Designing a minibinder for the Link domain of mouse hyaluronan and proteoglycan link protein 3

The target Link domain: VVFPYQSREGRYQLNFHEAQQACQEQGAMVATFEQLFRAWEEGLDWCNAGWLQDASVQYPIVLPRQPCGGLGLAPGVRSYGQRHHRLHRYDVFCFA

The starting binder, 94 residues long: GEEEEIERFLVEHIAESLSELREDGLRNLDELGSPEAEAAVRFIARILFGGDRRRFLREFRRVRDMSPEEAARYLIRRSPEARRRFAEIYRELR

A model of the two together, with the target as the first chain:
């Protein structure tokens, strides 16, 4: 199952290596895009950017709304492309 | 040299984040934008302004009409300690 994970310190606190560690501490691995996409198909909606296994950063939206990319974007898994493993910080999607 | 490489690396990543803010239509800086816009604000504030989001957002108004690269160079000039902090990060990545 795919689940979003956010640090106890709050939103967007994890670089890629810290995200890998965070998922491992939960008994999980960082999710792949295919796993996240299937979870989105099943209704996963979370308005925070998270790392995936390939170091891309994405978020899944079922219900478009203003803080989640705005009303002009269709439902979907939205991607920001890959991000540098140590410079940027996001949440993470884990797969168990 | 290394200093030029460090500056290019910093400008590149700051400009990329600024471009995301503009593309996402962060027209009202007092409101939260998309997840990517919020991440970009946090990144720039962390790198250039010691984590002070409000200070960054005030400075962002001054550079809003510049190209992302021009804006990045402007903001970097206003944070002289950013180059030193970023050089440490850059050397660890190499």
């Amino acid at each position: 199952v795919v689940f979003p994970y956010q640090s106890r310190e709050g939103r967007y606190q994890l670089n890629f290596h810290e995200a890998q560690q965070a998922c491992q501490e939960q008994g999980a691995m960082v999710a792949t895009f295919e796993q996240l996409f299937r979870a989105w198909e099943e209704g996963l909606d979370w308005c925070n950017a998270g790392w995936l296994q390939d170091a891309s950063v994405q978020y899944p939206i079922v219900l478009p709304r203003q803080p989640c990319g705005g009303l002009g974007l269709a439902p979907g898994v939205r991607s920001y492309g890959q991000r540098h493993h140590r410079l940027h910080r996001y949440d993470v999607f884990c797969f168990a | 040299g290394e200093e030029e490489e460090i500056e290019r690396f910093l400008v590149e990543h700051i400009a990329e984040s600024l471009s995301e803010l503009r593309e996402d239509g962060l027209r009202n800086l007092d409101e939260l934008g998309s997840p990517e816009a919020e991440a970009a604000v946090r990144f720039i504030a962390r790198i250039l302004f010691g984590g002070d989001r409000r200070r960054f957002l005030r400075e962002f108004r001054r550079v809003r009409d510049m190209s992302p690269e021009e804006a990045a160079r402007y903001l970097i000039r206003r944070s002289p300690e950013a180059r030193r902090r970023f050089a440490e990060i850059y050397r660890e990545l190499r």

The site is mostly loops, with target Y59 and Y80 contributed by strands. Binder helix 2 lies across target R11, Y12, Y59, Y80 and neighboring residues, while helices 1 and 5 meet the target loop containing R83, H84, R86, L87, H88 and R89. Nothing here has been tested at the bench: the structures and all effects on binding come from a model. Each mutant is made from the best design so far and compared with it. Mutations always refer to the binder.

What does E16F/E92Q do? The mutant is predicted to bind more weakly. E16 in helix 1 forms a salt bridge with target R83, and E92 in helix 5 forms one with target R86. F16 merely rests against R83, and Q92 hardly reaches R86. Losing both charge pairs is a plausible cause, though their shares cannot be separated.

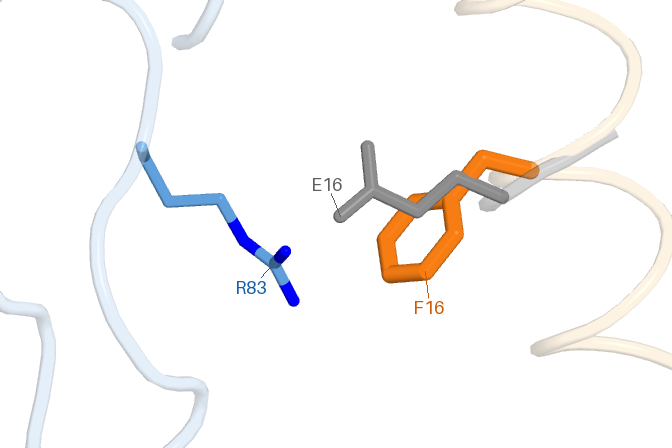
E16F beside target R83, with the old side chain in gray, the new one in orange and the target in blue. In every panel, a dashed line is a polar contact in that particular model; the text counts only contacts that most of the models share.

How does S17Q/F43E fare? It is computed to be unfavorable. S17 in helix 1 only grazes target H88, whereas F43 in helix 2 lies against target L87 and H88. The model cannot place the mutant reliably, so its contacts are unknown. A charged glutamate may be a poor neighbor for the nonpolar L87.

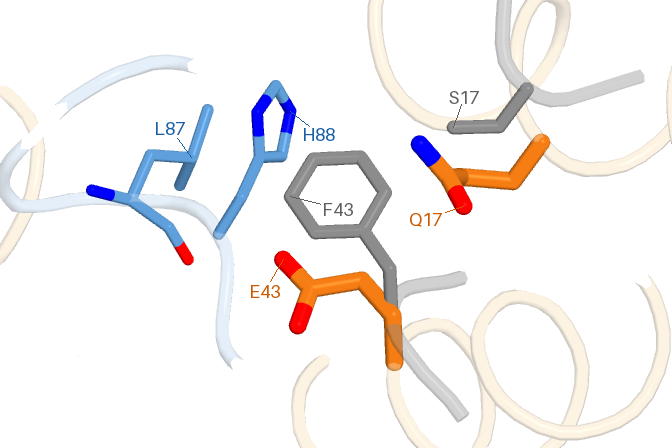
F43E and S17Q with target L87 and H88.

What happens with R46Y/I89Y? Predicted binding is much weaker. R46 in helix 2 hydrogen-bonds to the backbone of target L87 and lies alongside target R89, despite their like charges. I89 in helix 5 just brushes L87. No dependable structure emerges, but a rigid ring may be unable to stand in for arginine's long, flexible chain.

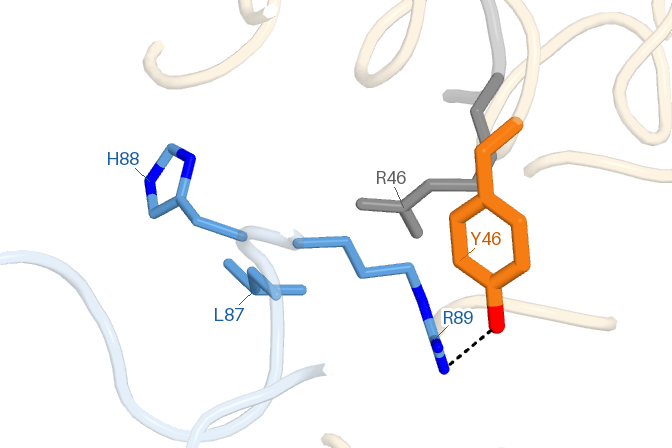
R46Y with target L87, H88 and R89.

What is the effect of F9Y/E92M? The pair is predicted to be very harmful. F9 in helix 1 sits against target L87, and tyrosine adds a polar hydroxyl to that nonpolar contact. Methionine cannot keep E92's salt bridge to target R86. Either could matter, and the mutant's position on the target is uncertain.

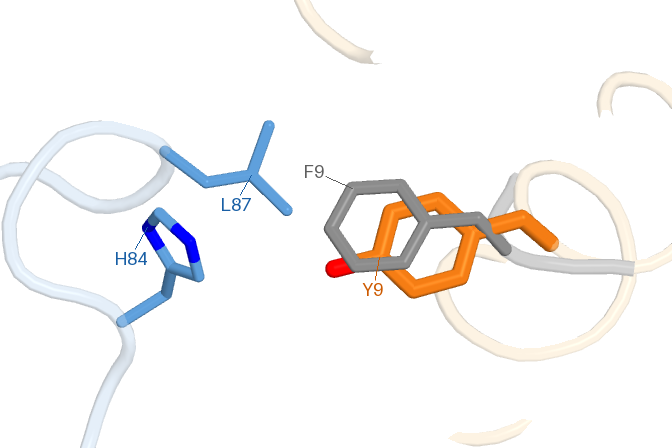
F9Y with target H84 and L87.

How does E20Q/A39Y compare? This mutant is predicted to bind more weakly. Glutamine removes the charge that pairs E20, in helix 1, with target R83. A39 in helix 2 nestles against target Y12 and Y90, where a tyrosine may not fit. Crowding is only a guess, since the modelled complex is unreliable.

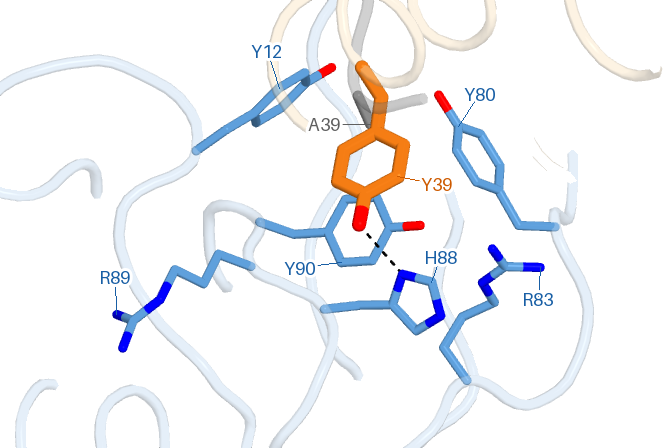
A39Y among target Y12, Y80, R83, H88, R89 and Y90.

What comes of P35W/R46W? The change is computed to be strongly unfavorable. P35 in helix 2 touches target C47, N48, A49, Y59 and C68, and its backbone hydrogen-bonds to target Y12. Tryptophan is probably too large for so enclosed a spot, and the second tryptophan replaces R46 beside target L87 and R89. The model finds no convincing arrangement for the complex.

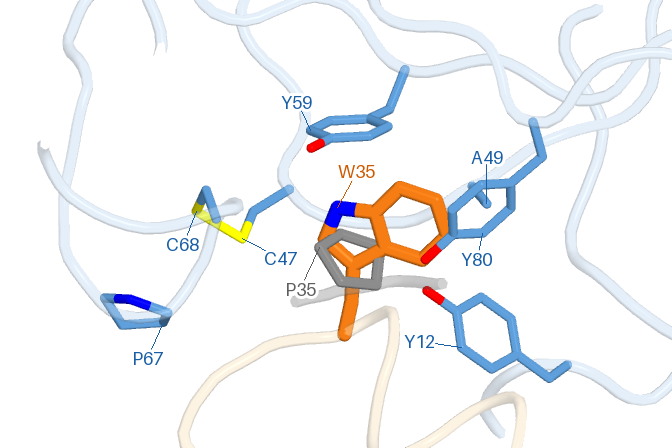
P35W with target Y12, C47, A49, Y59, P67, C68 and Y80.

What does A39I/R42W do? The mutant is predicted to bind far more weakly. Both original residues, a turn apart on helix 2, touch target Y12, and A39 also meets target Y90. Enlarging them together could hold the helix away from the target, although there is no trustworthy structure to confirm it.

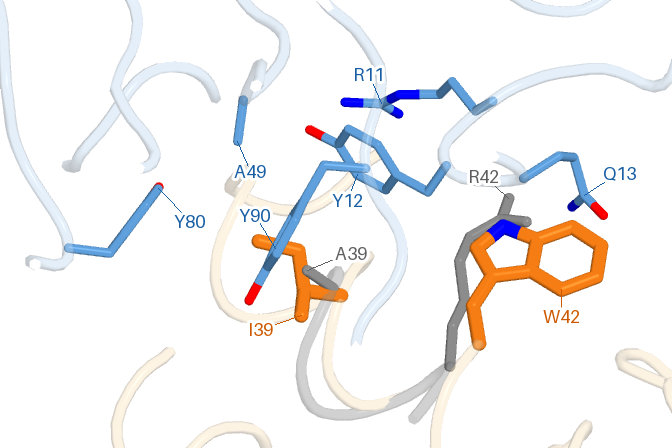
A39I and R42W with target R11, Y12, Q13, A49, Y80 and Y90.

How does R42Q/F43L turn out? It is predicted to be harmful. Q42 gives up arginine's contact with target Y12 and forms hydrogen bonds to target Q13 and the backbone of target R11. L43 touches target L87 and H88, as phenylalanine does. Less cover for Y12 or a smaller side chain at 43 may outweigh the new bonds.

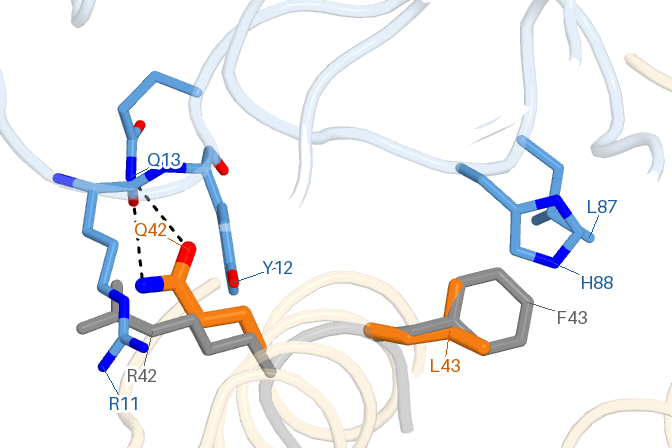
R42Q and F43L with target R11, Y12, Q13, L87 and H88.

What happens with E20Y/L26V? The mutant is predicted to bind more tightly and becomes the best design so far. Y20 trades the salt bridge to target R83 for a hydrogen bond, and lies against both R83 and target Y80. Elsewhere, binder H13 gains a hydrogen bond to target H88, and binder R42 reaches target R11. Loop position 26 has no lasting target contact before or after. The ring's broader contact is a likely benefit, but it is not tested alone.

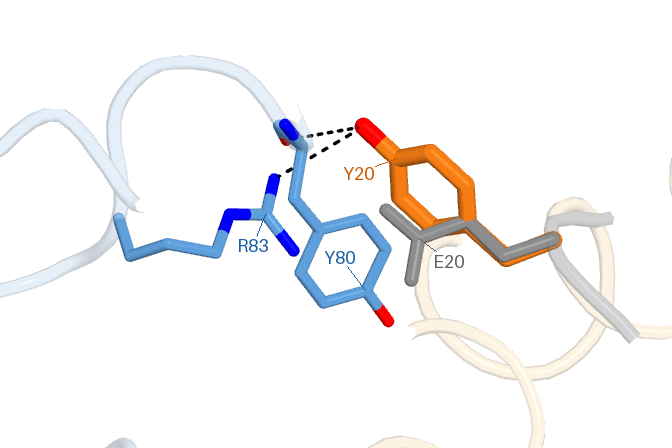
E20Y with target Y80 and R83.

What is the effect of H13E/F43H? It is computed to be favorable, so both mutations are carried forward. E13 in helix 1 keeps histidine's contact with target L87 and its hydrogen bond to target H88. H43 stays against L87 but leaves H88, and binder R42 loses a hydrogen bond to the backbone of target R11. These contacts do not explain the gain, though a negative charge may suit this arginine-rich loop.

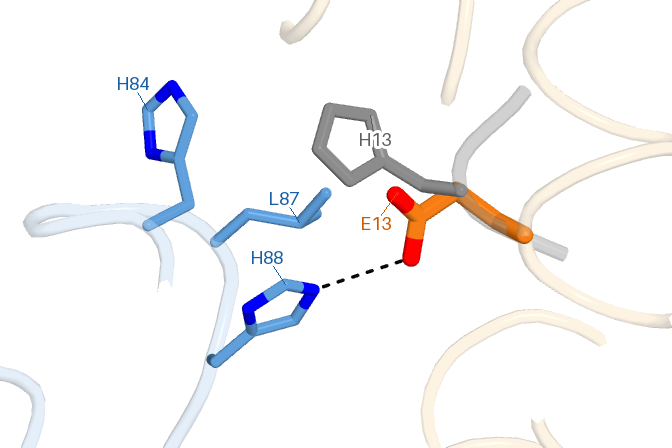
H13E with target H84, L87 and H88.

How does E16R/L32Y fare? Weaker binding is predicted. E16's salt bridge to target R83 disappears, and R16, now of like charge, finds no steady partner. In a binder loop, Y32 skims target P67 just as leucine does. The backbone hydrogen bond from binder G33 to target G69 is also lost, as is binder R42's contact with target R11. The charge reversal is a reasonable suspect, but the loop may contribute.

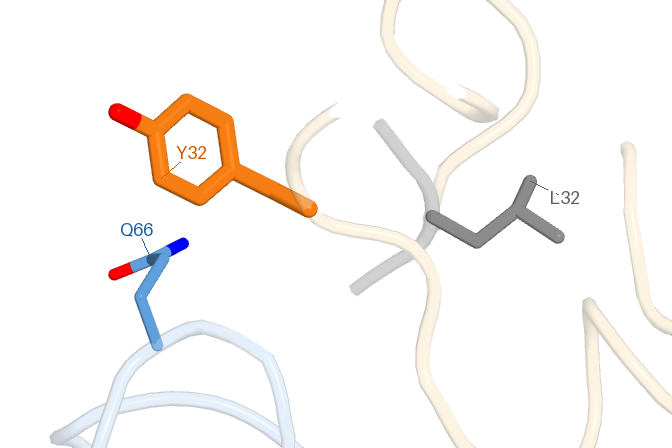
L32Y near target Q66.

What comes of E13H/L29P? The combination is computed to be unfavorable. H13 still touches target L87 and H88 but lacks glutamate's hydrogen bond to H88, and a new salt bridge between binder E38 and target R11 does not compensate. This fits a preference for glutamate at 13. However, proline could also distort the loop at 29, a position with no steady target contact.

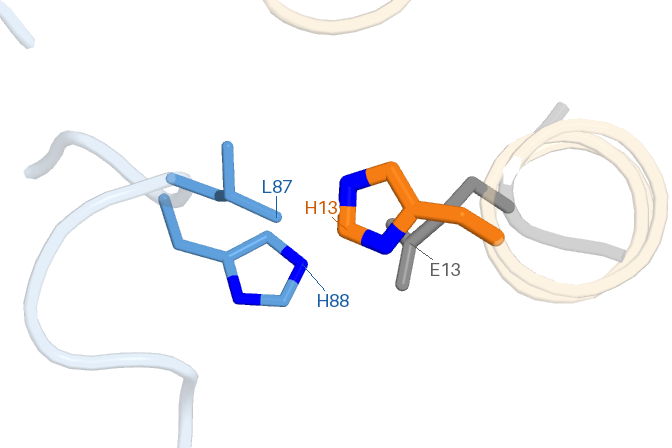
E13H with target L87 and H88.

What does L57R/Y90W do? It is predicted to be helpful, and this mutant becomes the best design so far. Binder positions 57, in helix 3, and 90, in helix 5, make no consistent contact with the target before or after. The interface therefore offers no explanation, and any effect on the binder's own fold is conjecture.

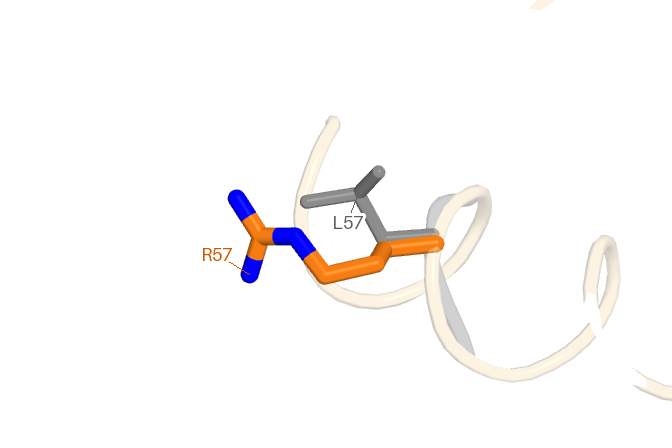
L57R, with no target residue close enough to be drawn.

How does E38D/Y74E compare? The pair is predicted to be harmless but no improvement, and it is not kept. E38 in helix 2 rests against target R11 and Y12. The shorter D38 stays against Y12 and forms a salt bridge with R11, while binder P35 loses touch with target N48. Position 74 in helix 4 has no regular target partner in either form.

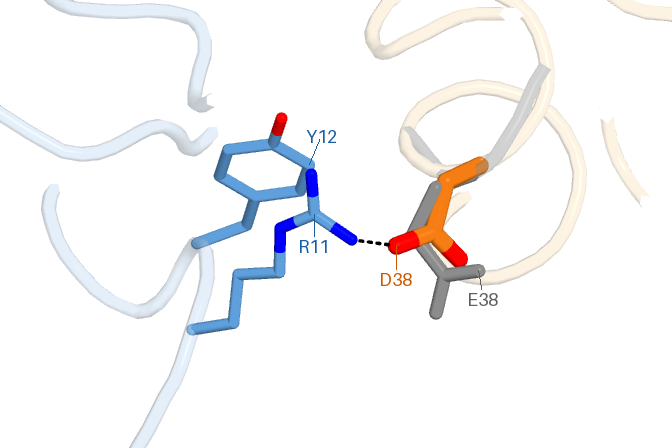
E38D with target R11 and Y12.

What happens with E16Q/P35F? The mutant is predicted to bind much more weakly. Q16 lacks the charge for a salt bridge with target R83, and F35 puts a large ring where proline fits against target C47, N48, Y59 and C68. The model cannot settle on a placement, so lost attraction and crowding both remain possible.

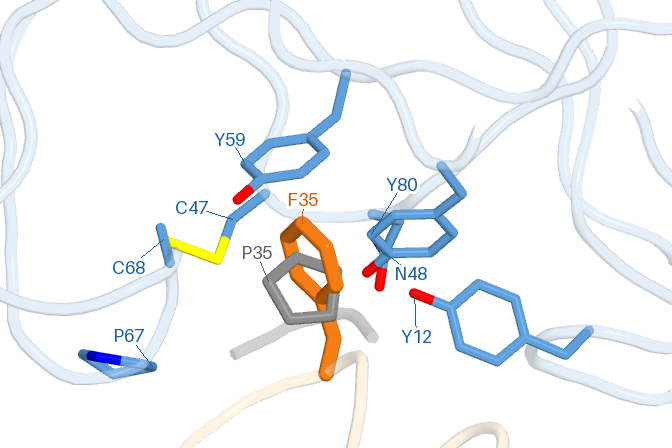
P35F with target Y12, C47, N48, Y59, P67, C68 and Y80.

What is the effect of R22L/E38D? Predicted binding is essentially unchanged, and the best design so far stays. D38 again forms a salt bridge with target R11 and still touches R11 and Y12, while binder F9 slips off target L87. Neither residue at 22, in helix 1, holds a target contact. An added salt bridge evidently need not bring a net gain.

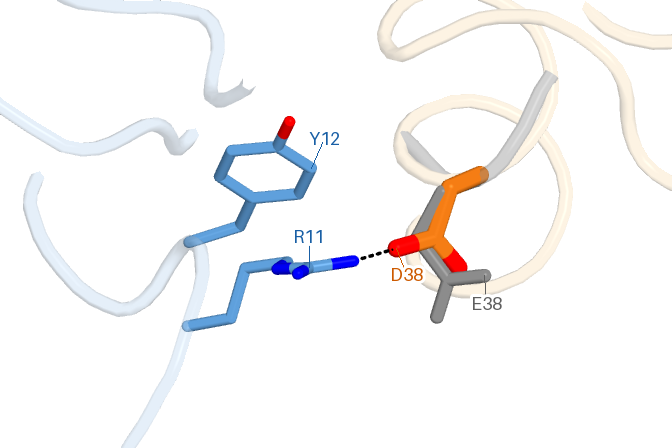
E38D beside target R11 and Y12.

How does P35F/F86L turn out? It is computed to be highly unfavorable, and the structure is too uncertain to read. F86 in helix 5 has only a glancing contact with target L87, whereas P35 is closely surrounded by the target. Every mutant with an aromatic residue at 35 suffers a large predicted loss, which suggests too little room there, although each carries a second mutation.

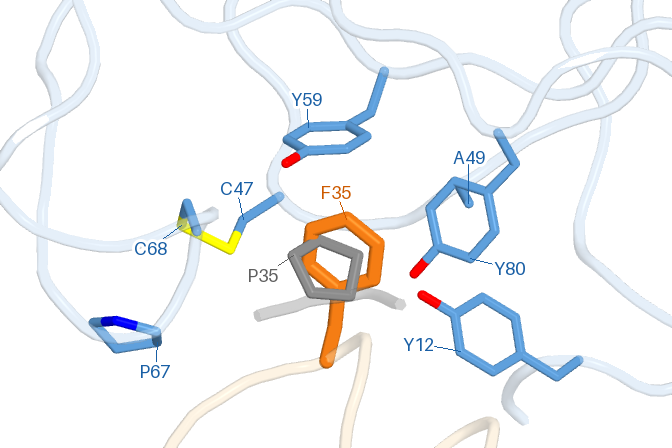
P35F among target Y12, C47, A49, Y59, P67, C68 and Y80.

What comes of H43F/R46Y? Far weaker binding is predicted. F43 keeps the contact with target L87 and regains the one with target H88. Y46, however, loses arginine's contact with target R89 and makes no steady replacement, and binder L93 parts from L87. The result echoes the other mutants with a ring at 46, though the loss of H43 may share the blame.

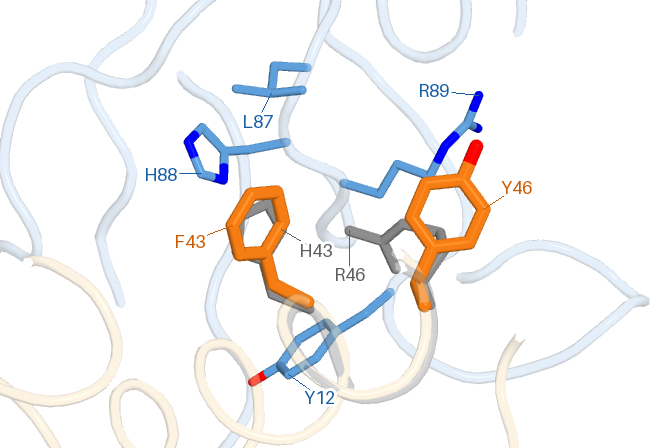
H43F and R46Y with target Y12, L87, H88 and R89.

The best design overall carries H13E/E20Y/L26V/F43H/L57R/Y90W. It is predicted to bind much more tightly than the start, and its interface is modelled with confidence.

Its sequence: GEEEEIERFLVEEIAESLSYLREDGVRNLDELGSPEAEAAVRHIARILFGGDRRRFRREFRRVRDMSPEEAARYLIRRSPEARRRFAEIWRELR

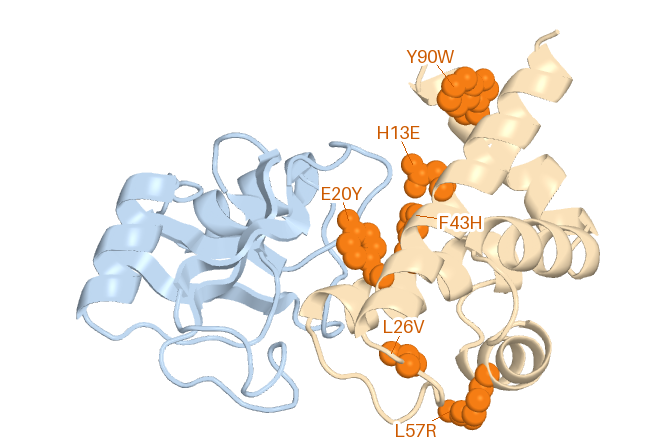
The whole final complex, with the target in pale blue, the binder in pale orange and the side chains that differ from the start as orange spheres.

What does this target want from a binder? Because the mutations come in pairs, preferences at single positions are inferences. Along helix 2, the predictions favor compact residues: P35 against target C47, N48, Y59 and C68, and A39 against target Y12 and Y90. Binder E36 hydrogen-bonds to target Y59, and binder G33 pairs its backbone with target G69, though neither is varied. Beside target R11 and Y12, the predictions favor arginine at 42 and accept either glutamate or aspartate at 38.

On the other side of the site, they favor surrounding target L87 with binder F9, E13, H43 and L93, with E13 also hydrogen-bonding to target H88. They favor a negative charge at 16 for target R83, tyrosine at 20 against target Y80, and arginine at 46 despite the nearby target R89. The changes to avoid, on these predictions, are bulky side chains at 35 or 39, aromatic rings at 42 or 46, glutamate at 43, and removal of the negative charge at 16 or 92.